Researcher: The target is a GIY-YIG nuclease family protein from Anaerococcus. Where does the binder, an 82-residue miniprotein, sit on it?

Target sequence: MSKAYYVYILESKYGRSPYIGITGNIINRMFQHKNHLINGYADKYNATKLIYLEEFADSKEAIKREKQLKGWTRSKKYGLVDKVNPDRKDLSESWGISILSPTERRLWVENYRKLNEEKKKNNNKY

Starting binder: EKPKRRVAPADSIREKLKRDLKLLRSRFREVIRRDVGRKSKEEVIFEVMKEASKFAEENGLEYSIDVYIGAVLKFLVRLFRR

The predicted pose of the binder on its target:
């Protein structure tokens, strides 16, 4: 009901164009990016630095904005970022998101998979 | 009508996360201590994750659960290493 939707920009490594994403849960999404729990373009180019964030009450408006930004040039995207974050600081740095070791990440993935499987079995009992 | 969007202040997100994590940590420090030494390492990790997920769902904390579980895993791995 008081759900929020976010369109965000991550800075990519190696001079690539910034990554544009959309999510209903920015806190968990940034945990996933920083711990490489999402395969794809952002993970391939180690895009983990949150340099821009917009909040929406309406998912349709967030989707329109995401599509708009994805169509922009690299220069135009950074122009938007620099208006509110000229130092391109990681906006999520103070959130205290833990960076998992390889061992910790393996345990996270294994136990999260087991938990999801257990929930599915309980829901499908009948 | 004009678009309903705003540049989200990272500070308000940080403050929400801090409040959620403080509540979760306070709740589960006692739970972790009860099970350590009474169950295997693998059992403790899974049961803590299961209980944290349930607690988060019951208390509207699911938006920060991944961050909490990450912190809990770091704590448990350190604890079991001795």
């Amino acid at each position: 009901m008081s759900k929020a939707y976010y369109v965000y920009i991550l800075e990519s490594k190696y001079g690539r164009s910034p990554y544009i994403g959309i999510t209903g849960n920015i806190i968990n999404r940034m945990f996933q990016h920083k711990n490489h729990l999402i395969n794809g373009y952002a993970d391939k180019y180690n895009a983990t630095k949150l340099i821009y964030l917009e909040e929406f009450a309406d998912s349709k408006e967030a989707i329109k904005r995401e599509k708009q930004l994805k169509g922009w040039t690299r220069s135009k995207k950074y122009g938007l970022v620099d208006k509110v974050n000229p130092d391109r600081k990681d906006l999520s740095e103070s959130w205290g998101i833990s960076i998992l070791s390889p061992t910790e990440r393996r345990l996270w993935v294994e136990n999260y998979r087991k938990l999801n499987e257990e929930k599915k079995k309980n829901n499908n009992k009948y | 009508e004009k678009p309903k969007r705003r540049v989200a202040p990272a500070d308000s997100i940080r403050e929400k996360l801090k409040r959620d994590l403080k509540l979760l940590r306070s709740r589960f420090r006692e739970v972790i201590r009860r099970d350590v030494g009474r169950k295997s390492k693998e059992e403790v990790i899974f049961e803590v994750m299961k209980e944290a997920s349930k607690f988060a769902e019951e208390n509207g904390l699911e938006y920060s659960i991944d961050v909490y579980i990450g912190a809990v895993l770091k704590f448990l791995v350190r604890l079991f290493r001795r």

Modeller: It covers a target strand around Leu53, a helix around Ile27, and the stretch from Trp95 through the helix bearing Trp108. Every structure and outcome here is a computed view of the interface, not a laboratory measurement. Each variant edits the best binder so far, called the parent sequence, and is compared with it.

Researcher: Is Lys4→Asn/Asp66→Leu likely to hurt the interaction?

Modeller: Yes, it is predicted to hurt. Binder Leu66 reaches target Tyr112 but loses aspartate's hydrogen bond to target Gln32. That may be the cost, though the edit at peripheral loop position 4 could contribute.

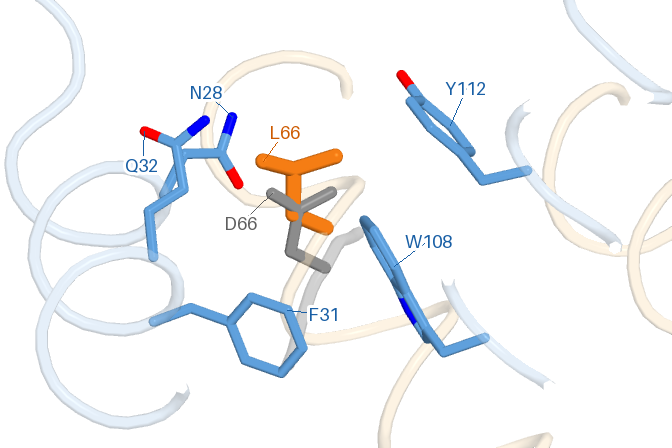
Asp66→Leu, old side chain gray and new orange, with target Asn28, Phe31, Gln32, Trp108 and Tyr112 in blue. These views use one predicted model apiece and draw its polar contacts as dashes; the description keeps to bonds found in a majority of the models.

Researcher: Could Tyr63→Trp give a tighter hold?

Modeller: Yes, the predicted hold is tighter. In the binder's third helix, tyrosine rests against target Asn25, while tryptophan also reaches Tyr6, Ile26 and Ile27, plausibly burying more nonpolar surface. This becomes the parent sequence.

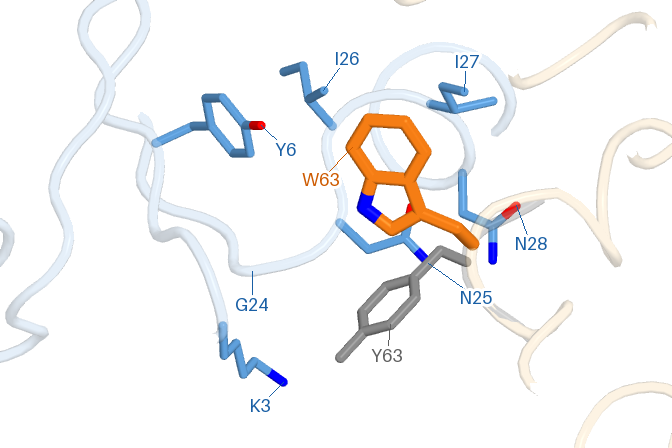
Tyr63→Trp with target Tyr6, Asn25, Ile26 and Ile27.

Researcher: Does Lys50→Arg leave binding unchanged?

Modeller: Yes, predicted binding is about the same. From the second helix, either positive side chain meets target Leu115 and forms a salt bridge with Glu118. Lysine stays.

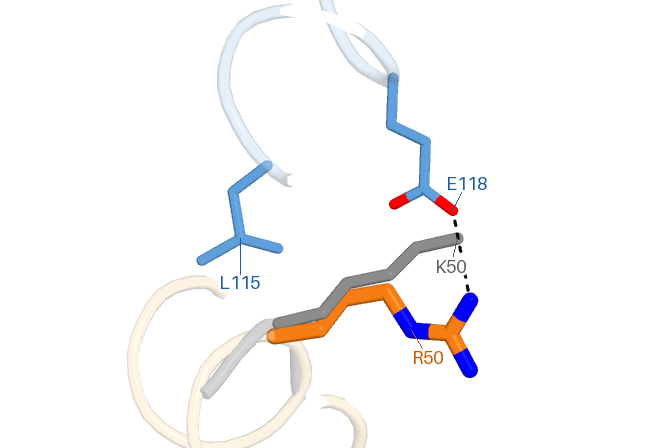
Lys50→Arg with target Leu115 and Glu118.

Researcher: How does Met49→Phe/Gly70→Ala affect recognition?

Modeller: Predicted recognition suffers badly. Phenylalanine adds contact with target Trp108 and alanine with target Phe31, but binder Val67 loses Phe31 and binder Asp66 loses its bond to target Gln32. Crowding from either edit could explain this.

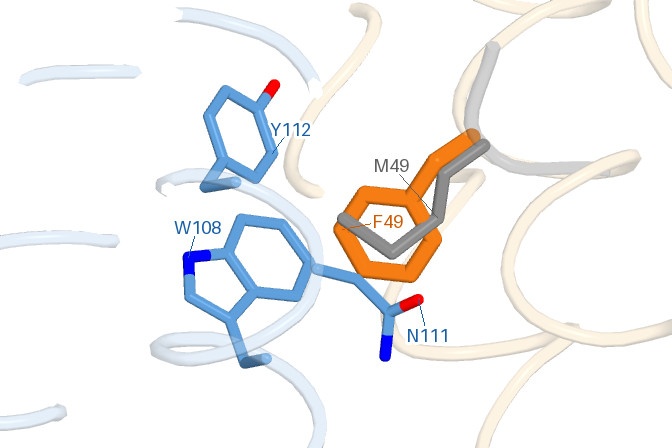
Met49→Phe with target Trp108, Asn111 and Tyr112.

Researcher: Is Met49→Phe/Val77→Leu a gain-of-binding variant?

Modeller: No, it loses predicted binding, although phenylalanine again reaches target Trp108 and leucine adds target Leu107. Both Phe49 variants fare worse, suggesting flexible methionine fits better, but neither isolates that edit.

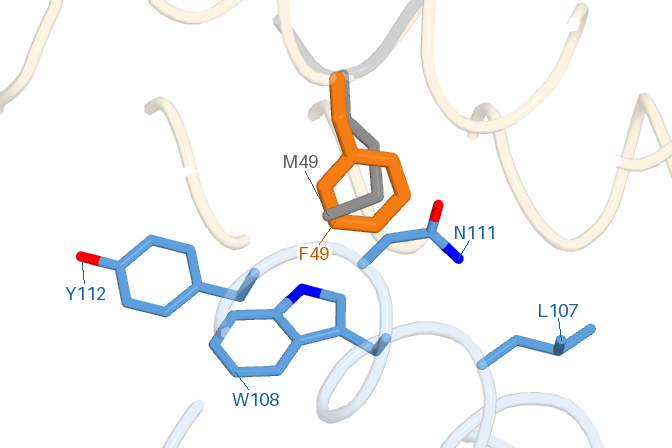
Met49→Phe with target Leu107, Trp108, Asn111 and Tyr112.

Researcher: Consider Arg14→Lys. Does it raise, lower or preserve binding?

Modeller: It lowers predicted binding. Both side chains extend from the first helix to target Ser94 and Trp95, so the contacts don't explain the drop.

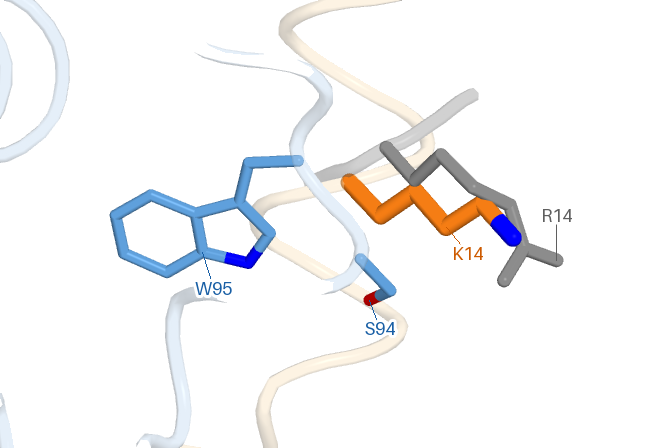
Arg14→Lys with target Ser94 and Trp95.

Researcher: Is Ala10→Val likely to hurt?

Modeller: No, the modelled interaction stays about the same. Valine, in the first helix, sits more closely against target Leu91 and Trp95 without a clear benefit, so alanine remains.

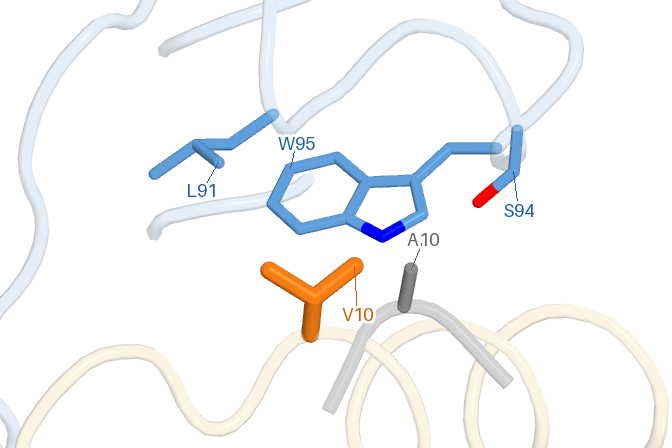
Ala10→Val with target Leu91, Ser94 and Trp95.

Researcher: Could Leu73→Tyr/Lys74→Val tighten the hold?

Modeller: No, a much looser hold is predicted. Tyrosine trades target Trp108 for Glu104 and Leu107. Valine loses lysine's salt bridge to target Glu104 and hydrogen bond to the target's Ile99 backbone. Either change in the third helix could matter.

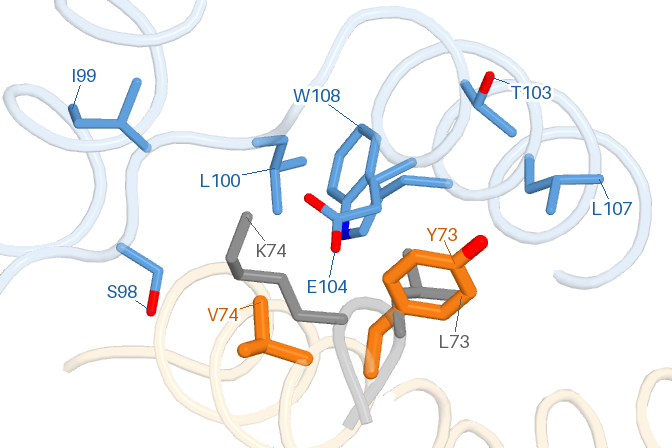
Leu73→Tyr/Lys74→Val with target Ile99, Glu104, Leu107 and Trp108.

Researcher: Does Glu57→Gln leave binding unchanged?

Modeller: Yes, essentially, in the prediction. A salt bridge from the second helix to target Lys119 disappears, suggesting it contributes little. The parent sequence keeps glutamate.

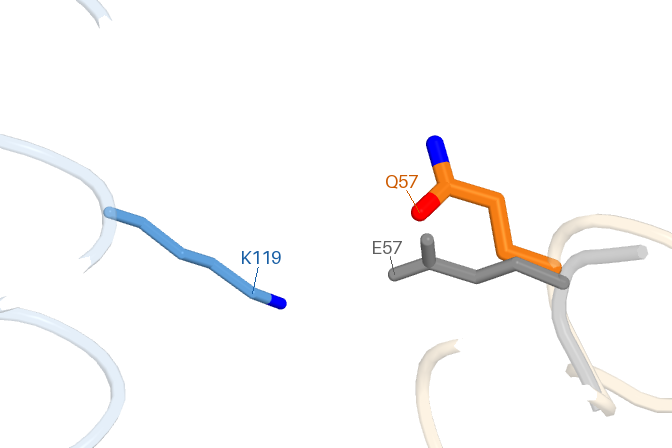
Glu57→Gln with target Lys119.

Researcher: What does Val7→Thr do to recognition?

Modeller: Modelled recognition suffers greatly. Both residues only graze target Leu53 from the binder's opening loop. Elsewhere, binder Trp63 loses target Tyr6, but the local contacts don't explain so large a drop.

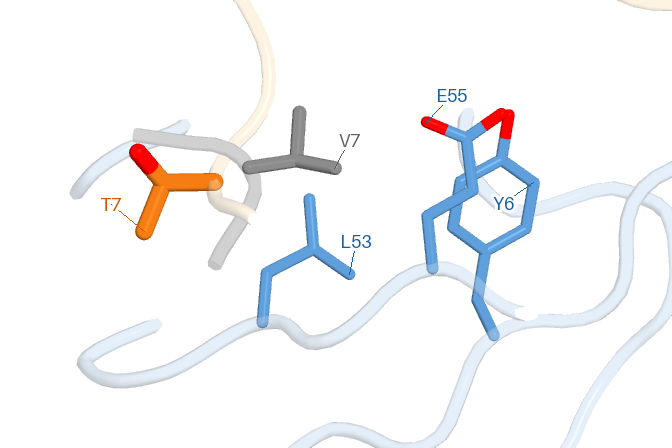
Val7→Thr with target Tyr6, Leu53 and Glu55.

Researcher: Should Glu57→Lys/Lys74→His count as a gain of binding?

Modeller: No, a loss is predicted. Histidine hydrogen-bonds to target Glu104 but gives up the salt bridge and the bond to target Ile99. Binder position 57 loses target Lys119, as it harmlessly does with glutamine, so histidine is the likelier cause, though the charge reversal may contribute.

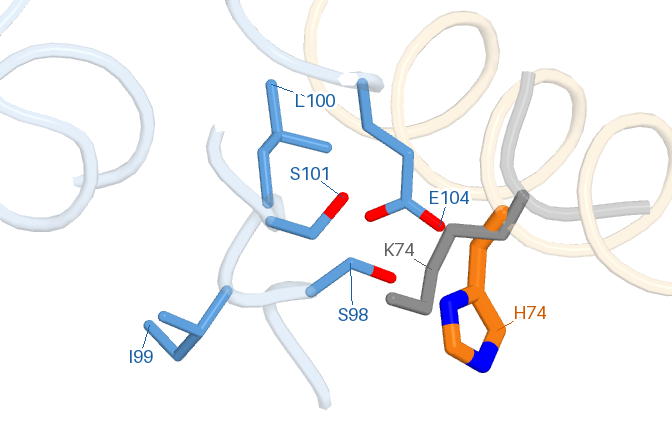
Lys74→His with target Ser98, Ile99, Leu100 and Glu104.

Researcher: Consider Phe46→Tyr/Ile69→Thr. Does binding rise, fall or hold?

Modeller: Predicted binding falls. Tyrosine gains a hydrogen bond to target Glu118, while threonine replaces nonpolar contact with target Trp108 by a hydrogen bond. These bonds may not repay the cost of taking hydroxyl groups out of water.

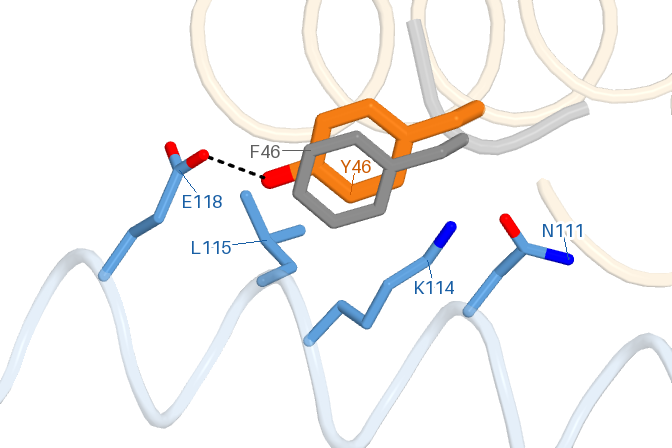
Phe46→Tyr with target Asn111, Lys114, Leu115 and Glu118.

Researcher: Is Leu73→Met likely to hurt the interaction?

Modeller: Yes, the predicted harm is large. Methionine keeps target Trp108 and adds Leu107, while binder Glu62 loses a backbone hydrogen bond to target Asn25. The contacts offer little explanation, though a branched side chain may fit better.

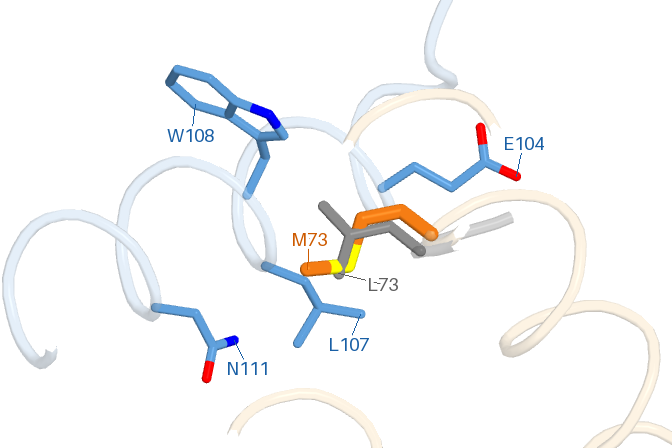
Leu73→Met with target Glu104, Leu107, Trp108 and Asn111.

Researcher: Could Ser64→Tyr/Lys74→Gln give a tighter hold?

Modeller: No, the computed hold is far looser. Tyrosine meets target Ile27, while neighbouring binder Trp63 loses target Asn25. Glutamine hydrogen-bonds to target Ser98, Ile99 and Glu104 but cannot form a salt bridge. Lost charge, added bulk or both may be responsible.

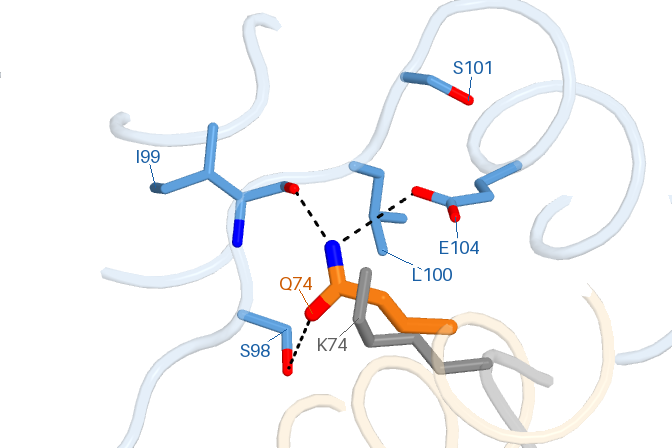
Lys74→Gln with target Ser98, Ile99 and Glu104.

Researcher: Does Trp63→Asp/Leu73→Ile leave binding unchanged?

Modeller: No, predicted binding goes up. Aspartate gives up target Tyr6 but hydrogen-bonds to the backbone of target Ile26, Ile27 and Asn28. These begin a helix, where exposed amide groups suit a negative side chain. Isoleucine keeps target Trp108 and adds Glu104 and Leu107. Neither edit can take sole credit, and both enter the parent sequence.

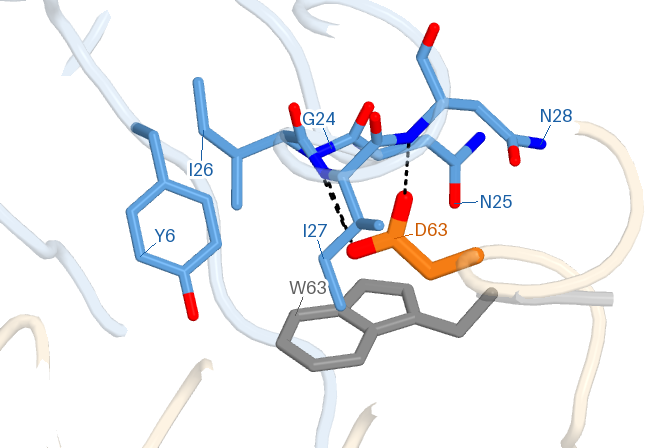
Trp63→Asp with target Asn25, Ile26, Ile27 and Asn28.

Researcher: How does Ile65→Glu/Ile69→Met affect recognition?

Modeller: Recognition is predicted to suffer. Both new side chains reach target Tyr112, but binder position 69 leaves target Trp108, and binder Asp63 loses its bonds to target Ile26 and Ile27. Those losses seem to outweigh the gains.

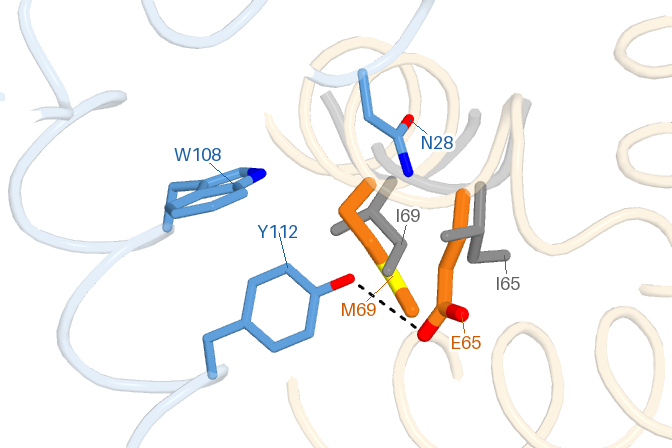
Ile65→Glu/Ile69→Met with target Asn28, Trp108 and Tyr112.

Researcher: Is Asp66→Gln a gain-of-binding variant?

Modeller: No, it loses modelled binding. Glutamine keeps the hydrogen bond to target Gln32 and reaches Tyr112, yet binder Asp63 again loses its bonds to target Ile26 and Ile27. The longer side chain may shift the third helix.

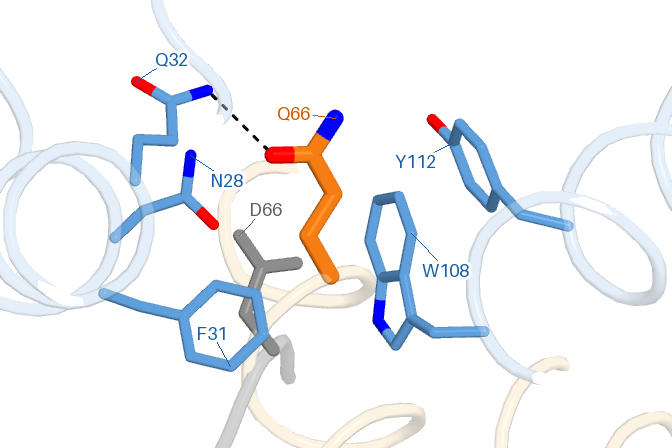
Asp66→Gln with target Asn28, Phe31, Gln32, Trp108 and Tyr112.

Researcher: Consider Glu42→Gly/Asp63→Tyr. Does it raise, lower or preserve binding?

Modeller: It sharply lowers predicted binding. Tyrosine lacks aspartate's side-chain bonds to the start of the target helix. Glycine loses target Leu107 and may destabilise the binder's second helix, so both edits could contribute.

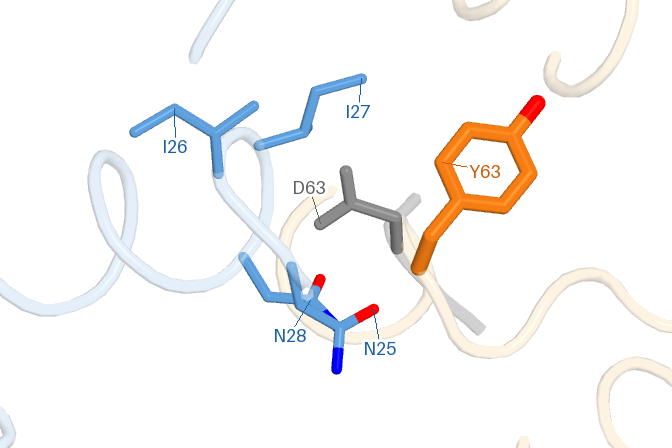
Asp63→Tyr with target Asn25, Ile26, Ile27 and Asn28.

Researcher: Which design is best overall?

Modeller: The one carrying Tyr63→Asp/Leu73→Ile, reached by way of Trp63. It is predicted to be far better than the start, with a confidently modelled interface.

Final binder: EKPKRRVAPADSIREKLKRDLKLLRSRFREVIRRDVGRKSKEEVIFEVMKEASKFAEENGLEDSIDVYIGAVIKFLVRLFRR

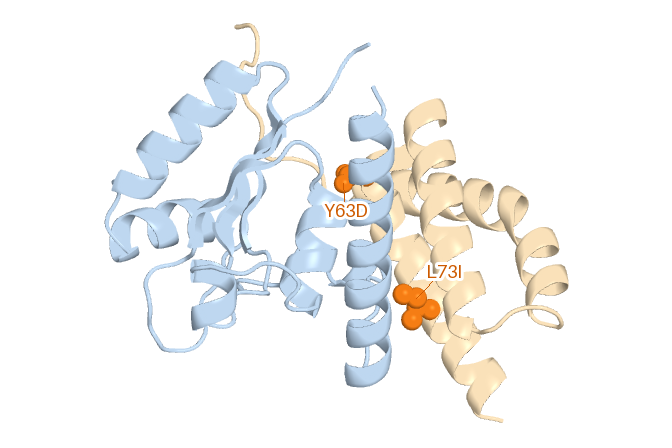
The final complex, target pale blue and binder pale orange, with the side chains changed by Tyr63→Asp/Leu73→Ile as orange spheres.

Researcher: What does this target want from a binder?

Modeller: On the binder's third helix, the predictions favor Asp63 against the backbone of target Ile26 to Asn28, together with branched, nonpolar Ile69 and Ile73 against target Trp108. They also favor short Asp66 beside target Gln32, and positive Lys74 between target Glu104 and the Ile99 backbone. Much of this rests on paired edits.

Elsewhere, they favor keeping binder Val7 in the loop that pairs with the target strand, Arg14 against target Trp95, and nonpolar Phe46 and Met49 near target Leu115. Binder positions 10, 50 and 57 tolerate conservative edits.

The changes to avoid in the binder are threonine at 7, lysine at 14, methionine at 73, larger residues at 66 and, probably, added bulk at 49 or 70 or lost charge at 74. Extra contacts alone often bring no predicted gain, especially when existing hydrogen bonds are lost.